Client: The site on my target, the phycobilisome degradation protein NblA from an unclassified Leptolyngbyaceae, is mostly helical, with acidic and basic side chains crowded beside a few hydrophobic ones. How can an antibody Fv satisfy one charge without offending the next?
Target: MYAQATLPFPLSEQLVDEIRLSRKITRQNQWLLMRLLSNQLELNTHQAALVRKMHEWLQQGRVRVVD
Starting Fv: VH: EVQLLESGGGLVQPGGSLRLSCAASGFTFSKYGMSWVRQAPGKGLEWVSAINGSGDSTYYADSVKGRFTISRDNSKNTLYLQMNSLRAEDTAVYYCAKGLSDRGLSDFWGQGTLVTVSS VL: DIQMTQSPSSLSASVGDRVTITCRASQSIRDGLNWYQQKPGKAPKLLIYANDILKSGVPSRFSGSGSGTDFTLTISSLQPEDFATYYCQQDESDTATFGQGTKVEIK

Backbone model:
Amino acid sequence: MYAQATLPFPLSEQLVDEIRLSRKITRQNQWLLMRLLSNQLELNTHQAALVRKMHEWLQQGRVRVVD
Amino acid sequence: EVQLLESGGGLVQPGGSLRLSCAASGFTFSKYGMSWVRQAPGKGLEWVSAINGSGDSTYYADSVKGRFTISRDNSKNTLYLQMNSLRAEDTAVYYCAKGLSDRGLSDFWGQGTLVTVSS
Amino acid sequence: DIQMTQSPSSLSASVGDRVTITCRASQSIRDGLNWYQQKPGKAPKLLIYANDILKSGVPSRFSGSGSGTDFTLTISSLQPEDFATYYCQQDESDTATFGQGTKVEIK
Repeated sequence: MYAQATLPFPLSEQLVDEIRLSRKITRQNQWLLMRLLSNQLELNTHQAALVRKMHEWLQQGRVRVVD
Repeated sequence: EVQLLESGGGLVQPGGSLRLSCAASGFTFSKYGMSWVRQAPGKGLEWVSAINGSGDSTYYADSVKGRFTISRDNSKNTLYLQMNSLRAEDTAVYYCAKGLSDRGLSDFWGQGTLVTVSS
Repeated sequence: DIQMTQSPSSLSASVGDRVTITCRASQSIRDGLNWYQQKPGKAPKLLIYANDILKSGVPSRFSGSGSGTDFTLTISSLQPEDFATYYCQQDESDTATFGQGTKVEIK
């Protein structure tokens, strides 16, 4: 039985757009985002772009972490 | 499969009224913002109006404020546009569009319904 | 309202060409700049949102760039299916205004 490729949280365009519009990301989702950045081997090209974009927003201060 | 089907278009005289409907299926309607975008024959796209998922927030282009009303019935999965005081420049194909999330960014579009305002 | 001005209004290009379309906003945009493609007789299709995020299923030859008031859609190698009209749109403010469109035609 080969490895599971399922992501541990619901990475989707809807989630990314919700974060963009609200300017907020939950601490749980930020933590999961950092895990995905560390293990990009499990992401396709589209998913990797979404993860990188959310990380850019965090680094630029466009999105803040909330509980 | 997402489906959006506009209806209610037709020929109307200046000063008249029409109500457009957009029947939605294939997604959880109340989780997404919806919008109306129109296109006059041979012309570009013009954003008309948007509404958030719950229906609590509505937005309008200056060209239609006070004349058009966007609404939704989440129990019927239907978006509406009430158009009053119609003018010749309102003649267009009207598209219903689904947002990517709670705002009306136009992810998926219907086929459109034609509104003609003419004497 | 934020006005959006596209340039050029139309262009002619050959398959394989690099195509650049620009969009200028009357006010600064943080991350609400979107690009659409429309073919004759069809509803528009979202290509790019949030300035430069490629919509799922859109070919990688499409890219968005820019910040502030100046934005660019680039097609790195034009394909036969890319002859269409392209629109920018802002959803930064409560109103979501479109540019006037750019028609890309075969040379």

Consultant: The structures and outcomes here are model predictions, so experiments might show something different. Numbering is sequential along each chain. Binder residues carry HC or LC, for heavy or light chain, and all others are the target's.

Client: Take LC R30→F with LC K55→H. The CDR-L1 arginine sits near R23 and R62, and the CDR-L2 lysine salt-bridges E13. Stronger or weaker?

Consultant: Stronger, by prediction, so this becomes the parent sequence. The phenylalanine packs against R62 and the histidine hydrogen-bonds to E13. Relief of positive-charge repulsion may help, though neither mutation is tested alone.

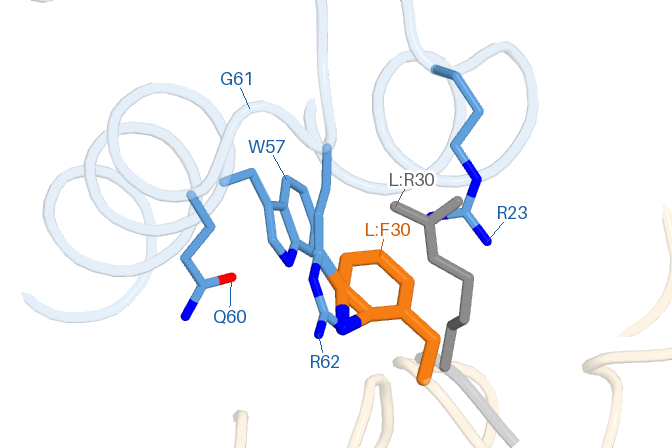
LC R30→F near R23, W57 and R62, with the old side chain gray, the new one orange and target residues blue. Here and below, any dashes link polar atoms that lie close in one sampled model; the text follows the consensus of the predictions, so the two can differ.

Client: What is the expected outcome of LC G32→S? This CDR-L1 glycine only grazes R20.

Consultant: Probably unchanged binding, so the parent stays. The serine hydrogen-bonds to R62, while LC D31 trades salt bridges with R20 and R23 for one with K53. The changes may cancel.

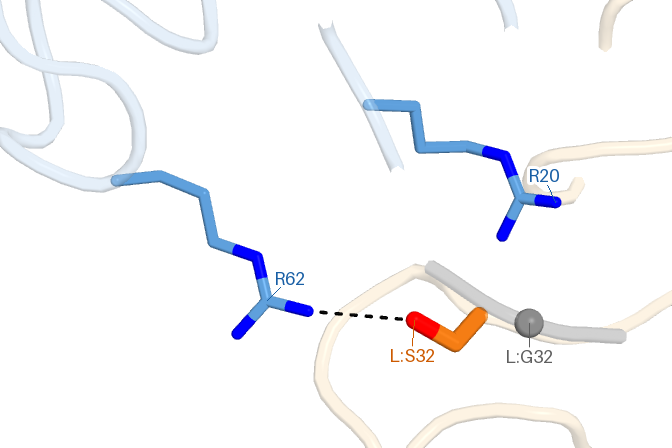
LC G32→S with R20 and R62.

Client: Is HC L100→K with LC S56→N worth it? The CDR-H3 leucine rests on E13 and D17, and the CDR-L2 serine has a backbone hydrogen bond to E13.

Consultant: Probably not; binding is predicted to fall sharply. The lysine salt-bridges E13 and the asparagine keeps the backbone bond, though LC D31 loses its bridge to R20. These contacts hardly explain so large a drop.

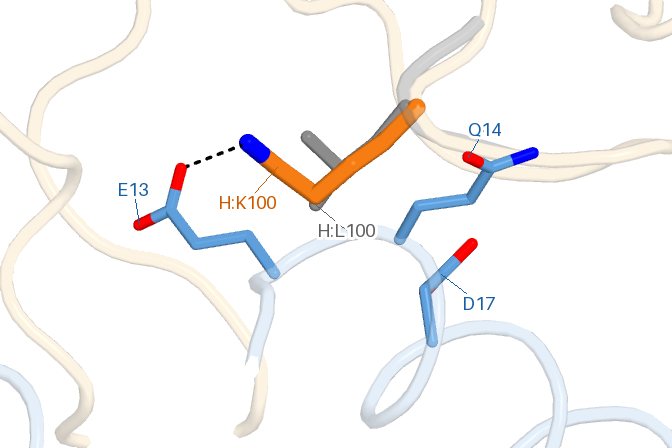
HC L100→K with E13, Q14 and D17.

Client: Should HC G53→R leave binding intact or change it? This CDR-H2 glycine has no steady contact.

Consultant: Change it for the better, the predictions say, and it joins the parent sequence. The arginine salt-bridges E18, and HC K31 gains a backbone hydrogen bond to Q14. A long cation likely reaches an acid that glycine cannot.

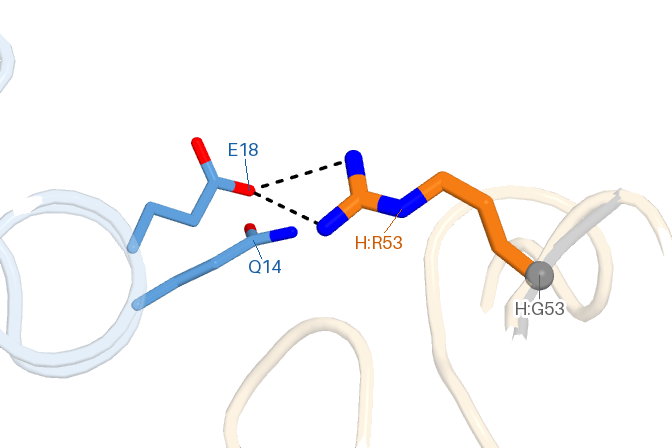
HC G53→R with Q14 and E18.

Client: True or false: LC I53→D changes binding very little. This CDR-L2 isoleucine lies against L50 and K53.

Consultant: False; predicted binding deteriorates badly. No reliable bound arrangement emerges, so there are no new contacts to read. Aspartate presumably makes a poor cover for leucine and the hydrocarbon stem of lysine.

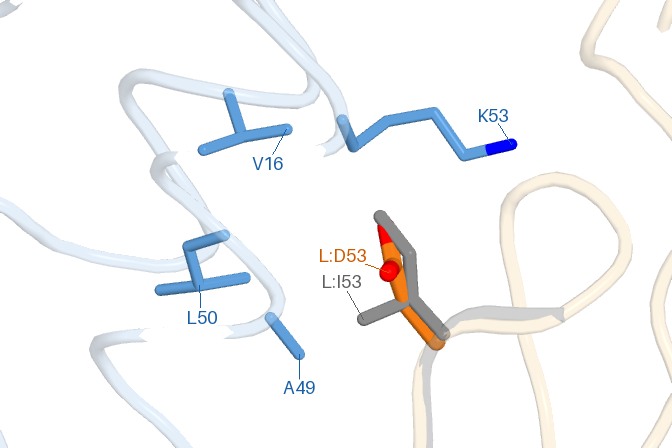
LC I53→D, laid onto the earlier design's pose, with V16, L50 and K53.

Client: Does LC D52→L, also in CDR-L2, improve or worsen binding? The aspartate salt-bridges K53.

Consultant: It worsens it greatly in the model. Leucine only brushes K53, suggesting that the lysine's charged tip needs an acidic partner here.

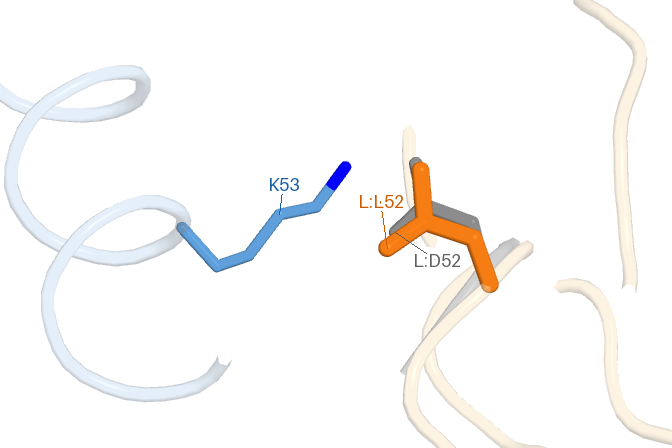
LC D52→L with K53.

Client: Is a design with LC F30→Y and LC I53→D stronger or weaker than the parent? The phenylalanine now touches Q60 and R62, and the isoleucine L50 and K53.

Consultant: Predicted to be much weaker, with no trustworthy placement on the target. The aspartate does this alone, making it the likely cause.

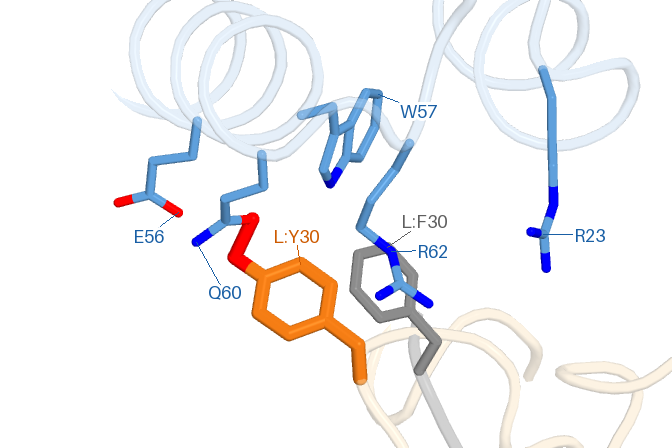
LC F30→Y with W57, Q60 and R62.

Client: What do you expect from LC F30→Y alone, at that contact with Q60 and R62?

Consultant: Probably unchanged binding. Tyrosine keeps the packing on R62 and hydrogen-bonds to Q60. The hydroxyl seems to add little, and its harmlessness further implicates the aspartate in the previous design.

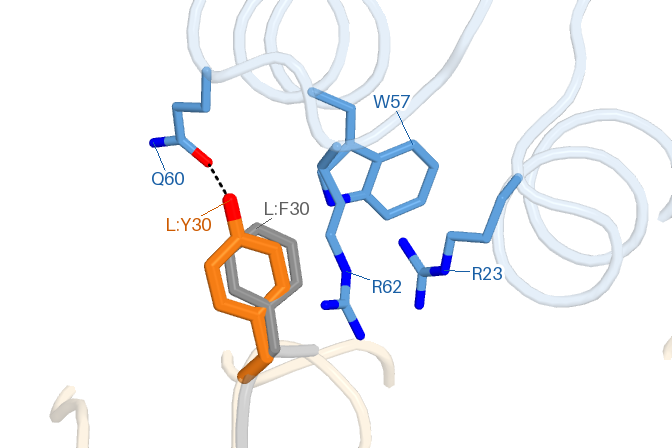
LC F30→Y with R23, Q60 and R62.

Client: Is HC R53→T with HC L105→Y worthwhile? The arginine pairs with E18, and the CDR-H3 leucine skims D17 and R20.

Consultant: Probably not; a large loss of binding is predicted. Tyrosine packs on D17 and R20 and hydrogen-bonds to D17, but threonine makes no lasting contact. Losing the E18 bridge probably costs something, although the bulky ring may too.

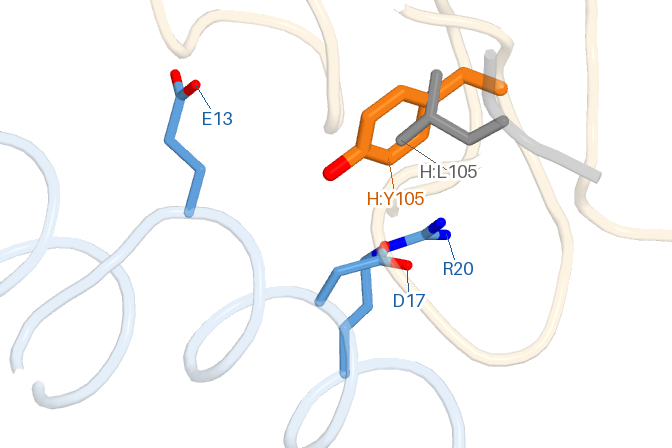
HC L105→Y with E13, D17 and R20.

Client: Would HC L100→S with LC D91→E leave binding intact? The leucine covers E13 and D17, and the CDR-L3 aspartate salt-bridges R20 while sitting near D17.

Consultant: It is predicted to change it, much for the worse. Serine hydrogen-bonds to D17 but loses the packing, and glutamate keeps both the bridge and the unfavorable neighbor. HC D107 also ends up near E13. Crowded acids may contribute, but the mutations cannot be separated.

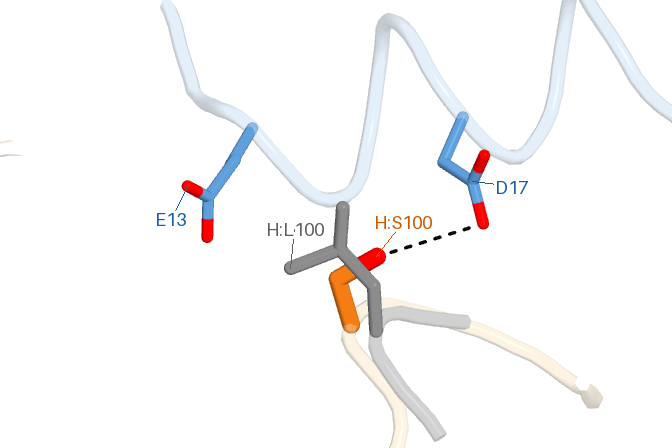
HC L100→S with E13 and D17.

Client: True or false: HC L100→G with LC Y49→M changes little. The leucine touches E13 and D17, and the framework tyrosine packs on and hydrogen-bonds to E13.

Consultant: True, as modelled, and the parent stays. Glycine makes scant contact, but methionine packs against E13 and V16, and HC L105 settles on D17. The leucine appears dispensable in this pairing, so lost packing alone may not explain the serine design.

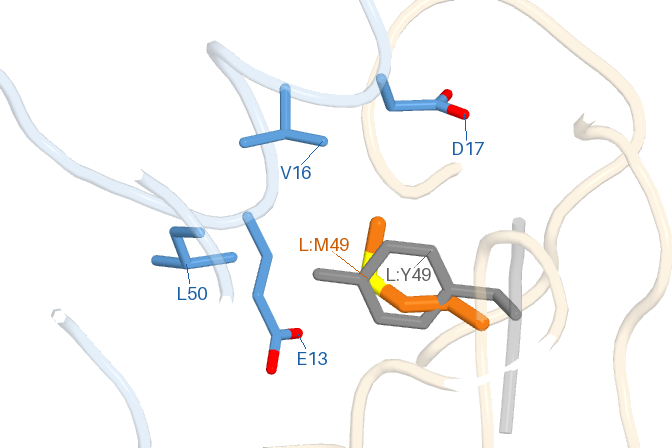
LC Y49→M with E13, V16 and L50.

Client: Does LC F30→H with LC D31→M improve or worsen things? The phenylalanine meets Q60 and R62, and the aspartate touches W57 and salt-bridges R20 and R23.

Consultant: Neither; predicted binding looks level. Histidine packs on and hydrogen-bonds to R62, methionine spreads across R20, R23, W57 and R62, and LC E92 picks up R23. Broader packing may offset the lost bridges.

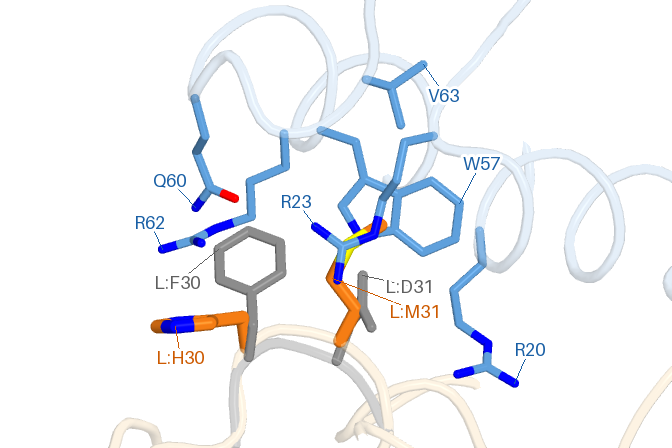
LC D31→M and LC F30→H with R20, R23, W57 and R62.

Client: Stronger or weaker with HC S101→T and LC D91→V? The CDR-H3 serine hydrogen-bonds to D17 and touches E18, and the aspartate bridges R20 near D17.

Consultant: Weaker, by prediction. Threonine keeps the serine's contacts, valine hardly reaches R20, and HC K31 and HC Y32 lose hydrogen bonds to Q14. Shedding the acid without a replacement bond to R20 may hurt, as may either branched side chain.

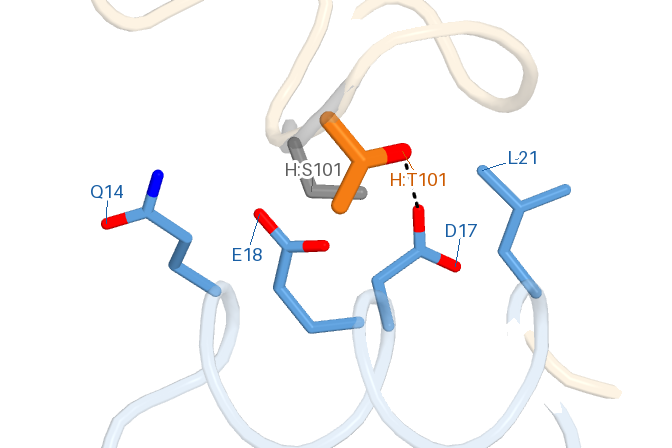
HC S101→T with Q14, D17 and E18.

Client: What is the expected outcome of HC S101→K, where the serine nestles against D17 and E18?

Consultant: Probably much diminished binding, with no dependable pose. The charge looks complementary, but I suspect lysine is too long for this close contact.

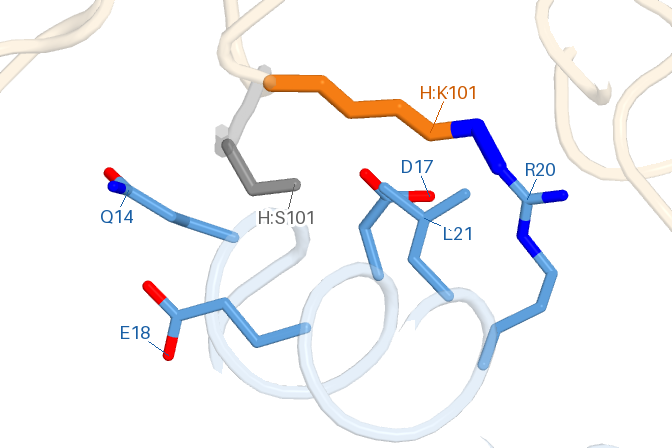
HC S101→K with D17, E18 and R20.

Client: Is LC Y49→F with LC D91→G worth it? The tyrosine hydrogen-bonds to E13, and the aspartate lies between attractive R20 and repulsive D17.

Consultant: Probably, yes. A gain in binding is predicted, making this the parent sequence. Phenylalanine still packs on E13, and glycine hydrogen-bonds to R20 through its backbone. Glycine may help by removing the repulsion while still holding R20, a combination neither glutamate nor valine offers, but the phenylalanine could share the credit.

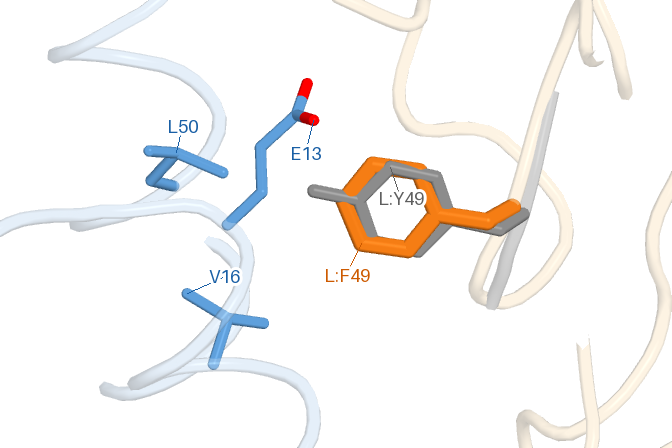
LC Y49→F with E13, V16 and L50.

Client: Should LC I53→Y with LC S56→G leave binding intact? The isoleucine sits on L50 and K53, and the serine's backbone bonds to E13.

Consultant: No, predicted binding falls steeply. Glycine keeps that bond, and tyrosine touches E13, A49 and L50 and hydrogen-bonds to H46. However, the packing on K53 goes, as do backbone bonds from LC L54 to H46 and LC G91 to R20. The ring may displace the loop, though both designs that replace LC S56 fare poorly.

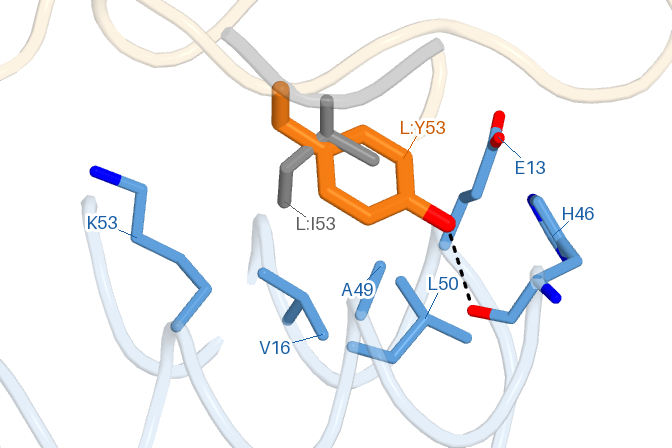
LC I53→Y with H46, A49, L50 and K53.

Client: Which design is best overall?

Consultant: The one carrying HC G53→R, LC R30→F, LC Y49→F, LC K55→H and LC D91→G. It is predicted to bind far better than the start, with a confidently modelled interface.
Final Fv: VH: EVQLLESGGGLVQPGGSLRLSCAASGFTFSKYGMSWVRQAPGKGLEWVSAINRSGDSTYYADSVKGRFTISRDNSKNTLYLQMNSLRAEDTAVYYCAKGLSDRGLSDFWGQGTLVTVSS VL: DIQMTQSPSSLSASVGDRVTITCRASQSIFDGLNWYQQKPGKAPKLLIFANDILHSGVPSRFSGSGSGTDFTLTISSLQPEDFATYYCQQGESDTATFGQGTKVEIK

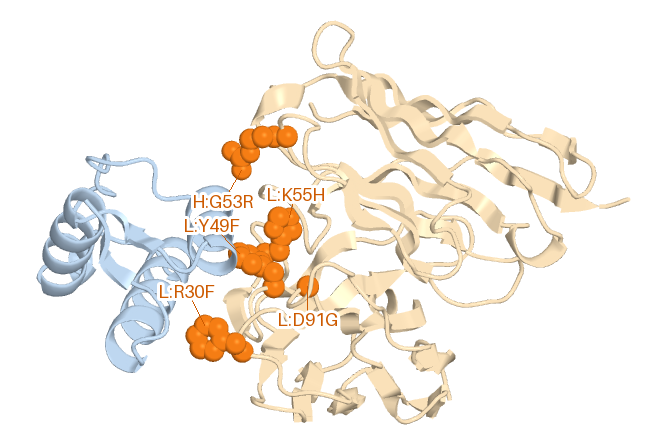
The final complex, with the target pale blue, the binder pale orange and side chains that differ from the start as orange spheres.

Client: So what does this target want from a binder?

Consultant: In CDR-L2, the predictions favor an acid at LC 52 for the tip of K53 and a compact hydrophobe at LC 53 against L50. Along the acidic helix, they favor arginine at HC 53 reaching E18 and a small hydroxyl side chain at HC 101 for D17. Beside R62, phenylalanine, tyrosine or histidine at LC 30 all appear acceptable.

With less certainty, since the mutations come in pairs, they favor glycine at LC 91 by R20, and phenylalanine at LC 49, histidine at LC 55 and serine at LC 56 around E13. They argue against aspartate at LC 53, leucine at LC 52 and lysine at HC 101. A nearby opposite charge is not enough: the side chain also has to fit the space and suit its other neighbors.